The surface to be covered is a patch of beta strands on small ribosomal subunit protein uS17, together with neighbouring loops and a stretch of helix. It mixes hydrophobic side chains, exposed backbone and charged groups, many of them arginines. The binder is a nanobody, a single antibody domain whose framework carries three loops, CDR1 to CDR3. Every structure and binding outcome here is computed rather than measured.

Target sequence: MSEKDENVTETASATATAAERGYRKTRRGYVVSDKMEKTIVVQVEDRVKHALYGKVIRRTSKVKAHDEENSAGIGDLVVIAETRPLSATKNWRLVEILEKAK

Starting nanobody: QVQLVESGGGLVQPGGSLRLSCAASGSSSKYRLRGWYRQAPGKQRELVAHIYSSGITDYADSVKGRFTISRDNAKNTVYLQMNSLKPEDTAVYYCNEVDLYLFFDEDADEDEVISWGQGTQVTVSS

Co-folded model of the target and the binder:
């Protein structure tokens, strides 16, 4: 095992680790509330590997996202992107509706 | 498989303008995130701008107000208009495409999710 790249890597210009700024800013989820003007609540699912059991565990969380056009409704599958946070802490916005609820 | 071809790089004086193009061919995803990244010598690759299929855009703070990303769906091409260029904009510029359906797929291979062009050099020098 003669690799010294993992901890000092400015290695290949891969986007996964070194350019996390772009990817860290997006999440997918279902809209669970659209009652507030220009604001949706999106339920996102995260995967967490449990160290003891080795099984993937799914966790959900809810975040508020800005929906400028009020275009998303409850049940829609959406993509949200993190915006530059102000200290007011709503820092997500709707960027795509992948599937509309029917 | 998506293939991306960049063009439009070159040498330009400070204050000048360039327009980069990135044409895509091959299989097309409905919900694609297209973007421009750059890598200066000795630095990590960084986001410059990206554009969603919805038309929503995002820019790095360092280029906001000077660069404009746009797309032409008929030509399957994304553009980066770079105005008021500065020496610190000197870098190799890469376009990419992210398949947003696969991006969140827990089992998708990274090669299936993200496609990169080979890059085009932009040099801003007096």
């Amino acid at each position: 095992m003669s690799e010294k790249d993992e901890n000092v890597t400015e290695t290949a210009s891969a986007t996964a680790t070194a350019a996390e700024r772009g990817y860290r800013k997006t999440r997918r989820g279902y809209v669970v509330s659209d009652k507030m003007e220009k604001t949706i609540v999106v339920q996102v699912e995260d995967r967490v590997k449990h160290a003891l059991y080795g099984k993937v565990i799914r966790r959900t969380s809810k975040v508020k996202a800005h929906d400028e056009e009020n275009s998303a409704g409850i049940g829609d599958l959406v993509v949200i992107a993190e915006t530059r946070p102000l200290s007011a802490t709503k820092n997500w916005r709707l960027v795509e509706i992948l599937e509309k609820a029917k | 498989q998506v293939q991306l071809v960049e063009s439009g790089g070159g040498l330009v004086q400070p204050g000048g303008s360039l327009r980069l193009s990135c044409a895509a061919s091959g299989s097309s995803s409905k919900y694609r995130l297209r973007g421009w990244y750059r890598q200066a010598p000795g630095k990590q690759r960084e986001l410059v701008a990206h554009i969603y299929s919805s038309g929503i855009t995002d820019y790095a703070d360092s280029v906001k107000g000077r660069f404009t990303i746009s797309r032409d769906n008929a030509k399957n091409t994304v553009y980066l208009q770079m105005n008021s260029l500065k020496p610190e904009d000197t870098a190799v510029y890469y376009c990419n495409e992210v398949d947003l359906y696969l991006f969140f797929d827990e089992d998708a291979d990274e090669d299936e999710v993200i496609s990169w062009g080979q890059g085009t050099q932009v040099t801003v020098s007096s």

Numbering is sequential along each chain, without an antibody scheme. Target residues are always labelled as such, and all others are the binder's.

At the start, CDR2 lies along target Arg93, Val95 and Glu96, while Tyr31 and Tyr101 hydrogen-bond to the backbone of target Leu98. Phe104 rests on target Thr26, Arg27, Arg28 and Val79. Glu46 and Glu106 form salt bridges with target Arg21 and Arg47, respectively. Each mutant is compared with the template, meaning the best design so far.

Val98 to Leu, in CDR3: probably a neutral change for predicted binding. Valine only grazes target Tyr23, whereas the longer leucine packs against it, and Leu33 now does too. The added contact brings no evident benefit, so the template keeps valine.

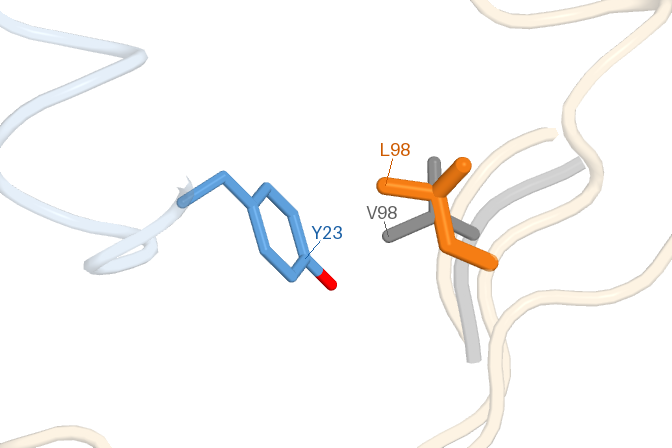
Val98 to Leu beside target Tyr23, with the old side chain gray, the new one orange and target residues blue. In every panel, a dashed line is a polar contact in that particular model; the text goes by what most predictions agree on, which may be fewer bonds.

Once Ile56 to Val and Asp58 to Thr are in the sequence, predicted affinity is lower. In the template, Ile56 rests on target Val95 and Asp58 lightly touches target Arg93. The mutant cannot be placed reliably on the target, so its contacts offer no explanation. Both CDR2 swaps are dropped.

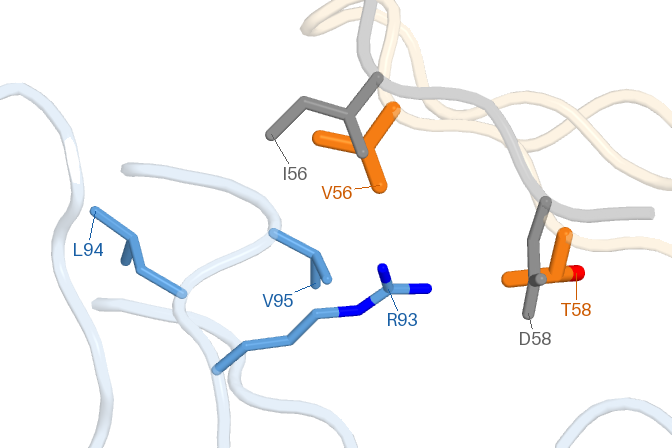
Ile56 to Val and Asp58 to Thr, with target Arg93, Leu94 and Val95.

Phe103 to Lys seems to enhance modelled affinity. This CDR3 position only brushes target Tyr23 and Thr26 with either side chain, so the contacts do not explain the gain. Perhaps a large aromatic ring offers little where it finds so little to lie against. Lys103 enters the template.

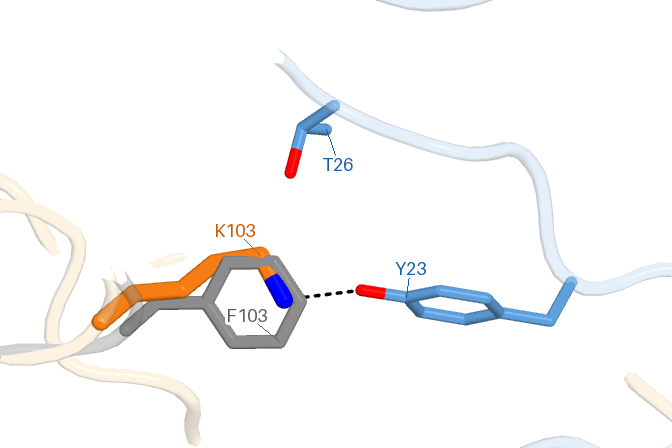
Phe103 to Lys, with target Tyr23 and Thr26.

Tyr52 to Met with Ser53 to His, in CDR2: a far worse binder, by prediction. Tyr52 normally covers target Val95 and Glu96, and the backbone of Ser53 hydrogen-bonds to that glutamate. No dependable pose emerges for the mutant. Losing the flat ring may matter, but the swaps are not tested separately, and neither is kept.

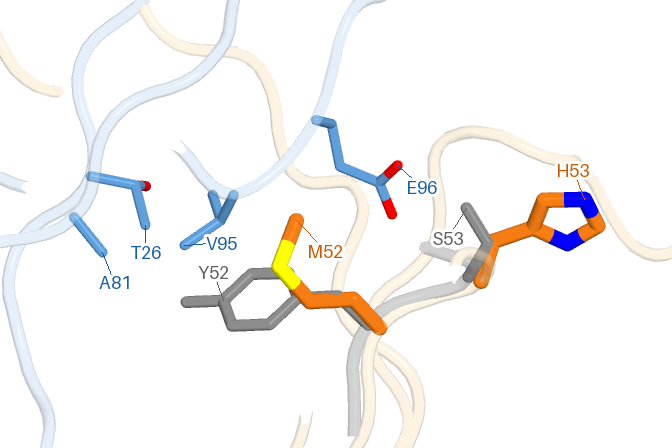
Tyr52 to Met and Ser53 to His, laid onto the template's pose, with target Thr26, Ala81, Val95 and Glu96.

With Asp58 to Glu, Leu100 to Lys and Ile114 to Met in place, affinity is expected to be much lower. In the current template, Asp58 forms a salt bridge with target Arg93. In CDR3, Leu100 leans on target Glu96 and Ile114 has no lasting partner. Glutamate preserves the charge, and lysine could in principle pair with target Glu96, yet the mutant finds no convincing placement. Plausible charge matching is no guarantee, and the template stands.

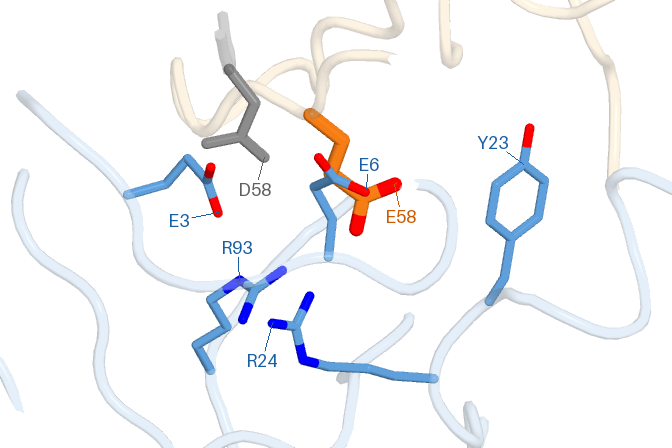
Asp58 to Glu, with target residues including Tyr23, Arg24 and Arg93.

Ser53 to Tyr with Tyr101 to His seems to leave predicted affinity intact. Position 53 keeps its hydrogen bond to target Glu96, which makes sense for a bond made by the binder's backbone. In CDR3, the shorter His101 loses the bond to the backbone of target Leu98 and only skims target Arg28 and Leu98. Neither swap is adopted.

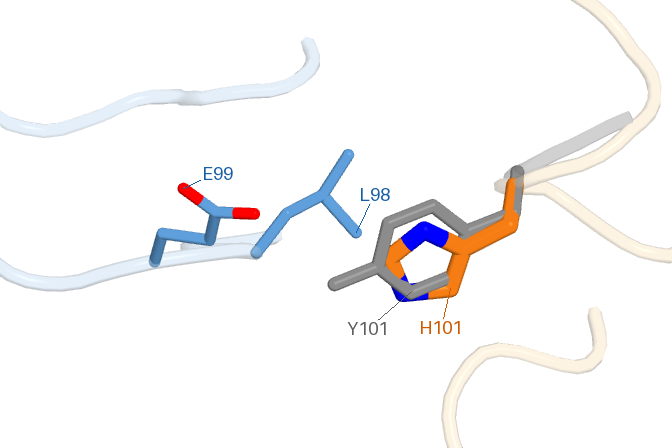
Tyr101 to His, with target Leu98 and Glu99.

Tyr31 to His in CDR1, with Tyr101 to Leu: probably a better binder, as modelled. His31 preserves both the packing on target Leu98 and the hydrogen bond to its backbone. Leu101 trades a hydrogen bond for packing against the same residue. Leucine against leucine is a good hydrophobic match and may help, although the credit belongs to the pair. Both join the template.

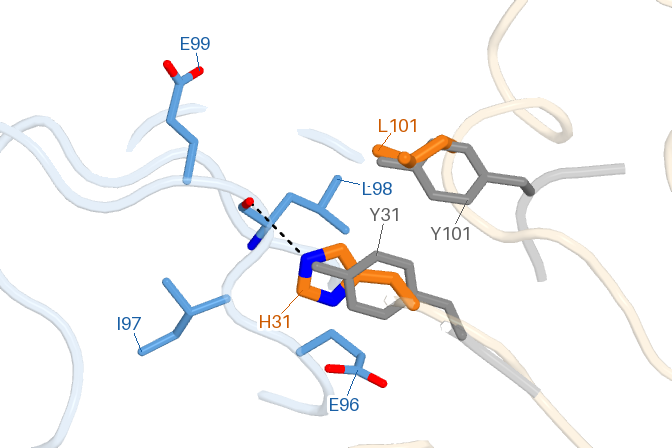
Tyr31 to His and Tyr101 to Leu, with target Glu96, Ile97, Leu98 and Glu99.

Once Ile56 to Val, Lys103 to Leu and Ile114 to Val are in the sequence, computed affinity is higher. Val56 still rests on target Val95. Lys103 only grazes target Thr26 and Ile114 has no steady contact, but their replacements both pack against target Tyr23, as Leu33 and Val98 now do. This suggests a hydrophobic cluster forming around the ring.

Elsewhere, His31 gains packing on target Glu96, Tyr52 loses its packing there, and Ser53 loses its hydrogen bond. Asp58 also gives up a salt bridge with target Arg24. All three swaps are carried forward.

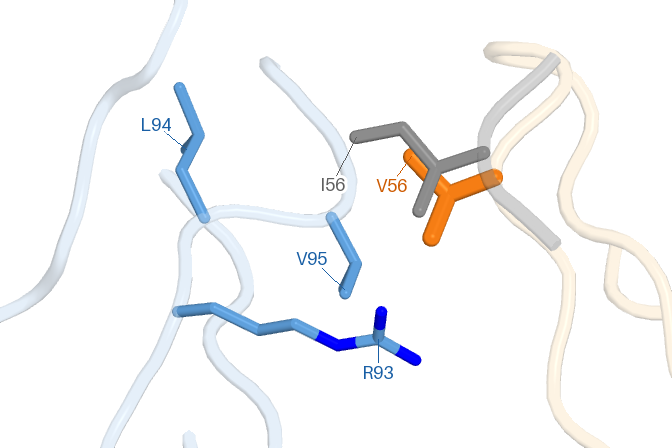
Ile56 to Val, with target Arg93, Leu94 and Val95.

Asp58 to Gly with Glu110 to Phe appears to diminish predicted affinity. Glycine cannot keep the salt bridge to target Arg93. In CDR3, Glu110 hydrogen-bonds to target Tyr23 and pairs with target Arg24, whereas Phe110 lies on target Ala19 and Glu20. The binder shifts, and Leu33, Val98 and Val114 all leave target Tyr23. The new packing probably cannot repay these losses, and the template keeps both acids.

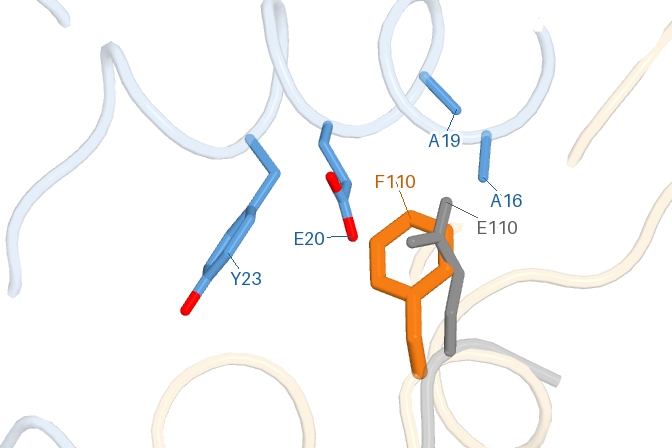
Glu110 to Phe, with the old binder laid onto the new pose, near target Ala16, Ala19, Glu20 and Tyr23.

His31 to Trp, Leu100 to Asn and Glu110 to Tyr: a much poorer binder in the prediction. In the template, His31 engages target Glu96 and Leu98, Leu100 rests on target Glu96, and Glu110 holds target Tyr23 and Arg24. The mutant has no trustworthy pose. Added bulk, lost hydrophobic surface or lost charge could each be responsible, and all three swaps are discarded.

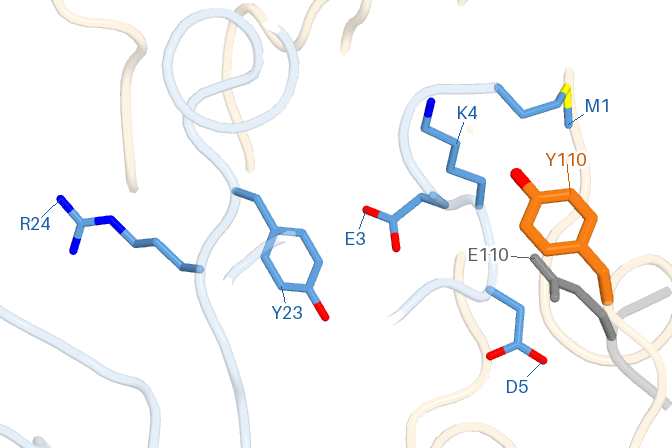
Glu110 to Tyr, with target residues including Tyr23 and Arg24.

With Val56 to Ile, Leu102 to Lys and Val114 to Tyr installed, expected affinity is lower. Position 56 touches target Val95 either way, and position 102 has no steady partner before or after. Tyr114, however, leaves target Tyr23 and merely brushes target Ala16. Leu103 loses its packing on target Tyr23, and Glu110 its hydrogen bond there.

Asp58 regains the salt bridge to target Arg24, and Lys64 no longer sits near the like charge of target Arg84. The disturbed cluster apparently outweighs these benefits, and the template is unchanged.

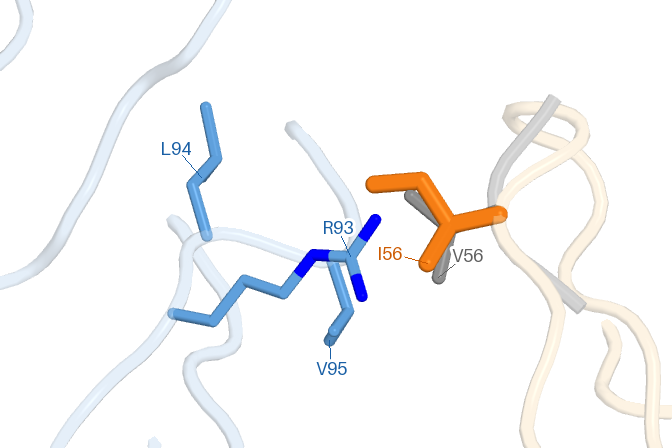
Val56 to Ile, with target Arg93, Leu94 and Val95.

Leu101 to Glu with Glu106 to Pro seems to leave modelled affinity about where it is. Glu101 gives up the packing on target Leu98 for a glancing touch on target Arg28. Pro106, also in CDR3, loses salt bridges to target Arg47 and Arg58, while Ser54 gains packing on target Glu96. Those bridges may be worth little, as is common for ion pairs exposed to water. The template stays.

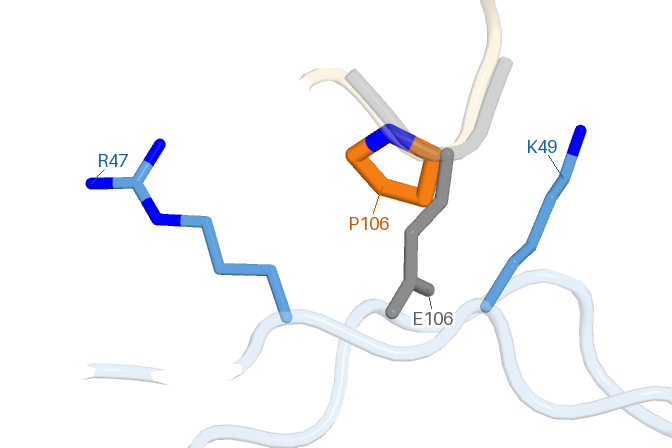
Glu106 to Pro, with the old binder laid onto the new pose, near target Arg47 and Lys49.

Asp107 to Tyr with Val113 to Ile, in CDR3: probably a better binder, by computation. Neither position holds a steady target contact before or after, so any effect is presumably indirect, perhaps through loop shape. Framework Tyr37 now packs against target Ala19, Arg45 hydrogen-bonds to that alanine's backbone, and His50 meets target Arg24.

In exchange, His31 loses its packing on target Glu96 and its bond to the backbone of target Leu98, and Glu106 loses its bridge to target Arg58. This mutant becomes the template.

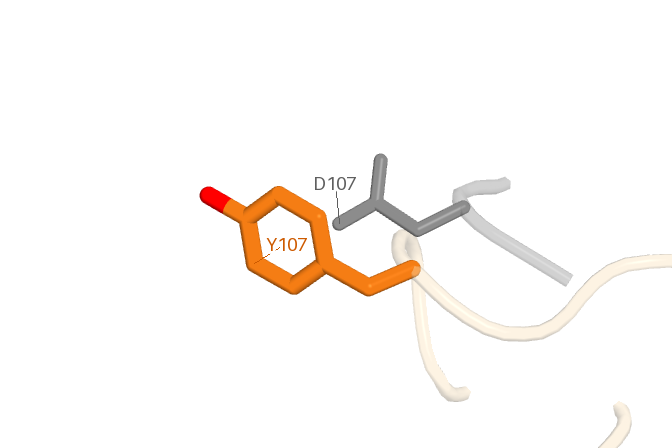
Asp107 to Tyr, with the old binder laid onto the new pose and no target residue close enough to draw.

Once Leu103 to Gly and Phe104 to Val are in the sequence, predicted affinity is far lower. Leu103 spans target Tyr23 and Thr26, whereas glycine makes no lasting contact. Phe104 covers target Thr26, Arg27, Arg28 and Val79, of which valine reaches only Arg28. Leu33 also leaves target Tyr23, and Thr57 loses its backbone bond to target Arg93. The smaller residues probably leave too much surface uncovered, and neither is retained.

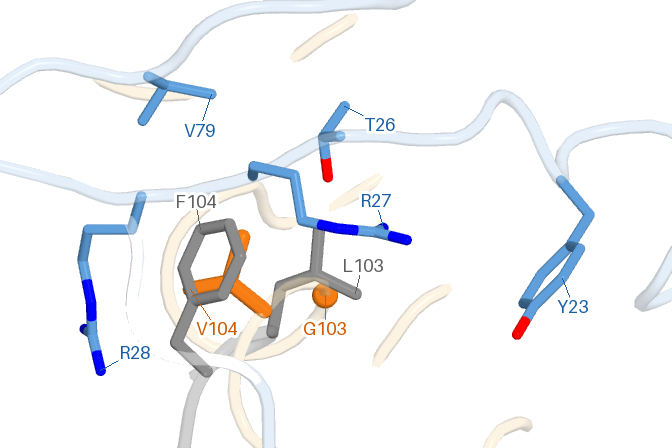
Leu103 to Gly and Phe104 to Val, with target Tyr23, Thr26, Arg27, Arg28 and Val79.

Val114 to Phe seems to diminish computed affinity sharply. Valine sits against target Tyr23, but phenylalanine lands on target Ala14 and Thr17 in a shifted pose. Leu33 comes off target Tyr23, and Tyr37 trades its packing on target Ala19 and its bond to target Gly22 for contact with target Glu20. His31 recovers its bond to target Leu98, to little avail. The ring is probably too large for this site, so valine remains.

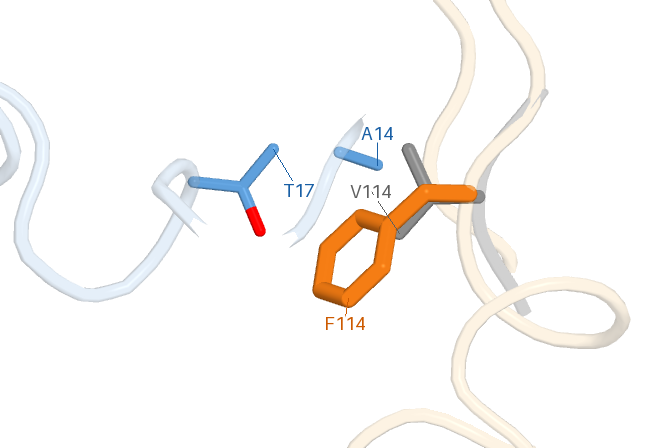
Val114 to Phe, with the old binder laid onto the new pose, near target Ala14 and Thr17.

Val114 to Tyr: predicted to be a far worse binder. Tyrosine loses target Tyr23 and finds no steady substitute. The pose moves, detaching Tyr37 from target Gly22 and breaking the bond from Arg45 to target Ala19. New contacts from His31, Asp58 and Glu110 do not compensate. Since both aromatic residues fare badly, bulk is a likelier cause than the hydroxyl, and the template keeps Val114.

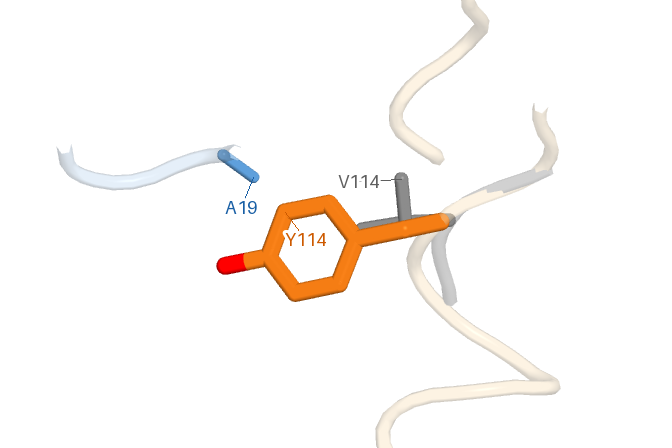
Val114 to Tyr, with the old binder laid onto the new pose, near target Ala19.

With Val98 to Leu in the present template, modelled affinity is much lower. Valine now packs against target Tyr23, whereas leucine only skims target Arg21 and Gly22. Leu33 loses target Tyr23, and Tyr37 and Arg45 lose target Ala19, although Asp58 gains packing on target Arg24.

The same swap is neutral in the starting design. A reasonable inference is that a loose site has room for an extra carbon, while a closely packed one does not. Val98 stays.

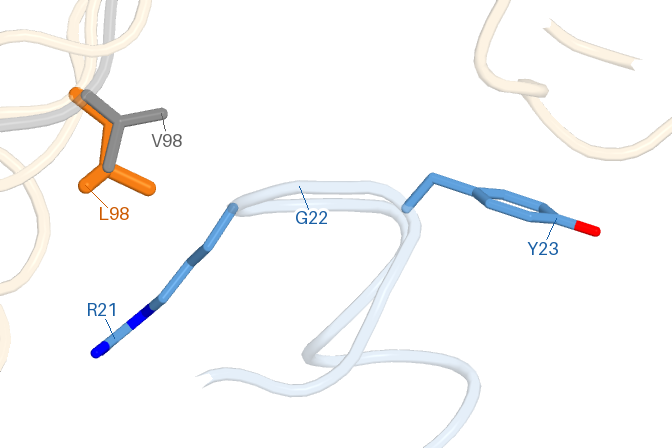
Val98 to Leu, with target Arg21, Gly22 and Tyr23.

The best design overall is therefore the template carrying Tyr31 to His, Ile56 to Val, Tyr101 to Leu, Phe103 to Leu, Asp107 to Tyr, Val113 to Ile and Ile114 to Val. It is predicted to bind far better than the start, with moderate confidence in its modelled interface.

Final nanobody: QVQLVESGGGLVQPGGSLRLSCAASGSSSKHRLRGWYRQAPGKQRELVAHIYSSGVTDYADSVKGRFTISRDNAKNTVYLQMNSLKPEDTAVYYCNEVDLLLLFDEYADEDEIVSWGQGTQVTVSS

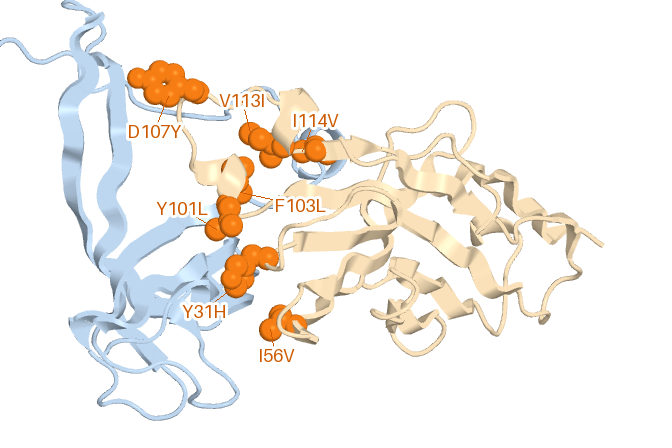
The final complex, with the target pale blue, the binder pale orange and side chains that differ from the start as orange spheres.

Against this target, the predictions favor a snug aliphatic cluster around target Tyr23, built from Leu33, Val98, Leu103 and Val114, with Glu110 adding a hydrogen bond. Beside it, they favor a broad side chain such as Phe104 across target Thr26 to Arg28 and Val79. Framework Tyr37 and Arg45 supply hydrogen bonds to the target backbone at Ala19, Glu20 and Gly22.

Along target Arg93 to Leu98, the favored design uses CDR2 hydrogen bonds involving backbone atoms, packing from Tyr52, Val56, Leu100 and Leu101, and the polar ring of His31. Acids at positions 58 and 110 appear to suit the nearby target arginines, though neither is tested alone. Positions 101 and 106 look more forgiving.

The predictions disfavor shrinking 103 and 104 together, replacing Tyr52 and Ser53 together, and the combinations that make Leu100 polar. Their clearest warning, drawn from single swaps, is against extra bulk at 98 or 114: once the cluster around target Tyr23 has formed, they favor valine at both.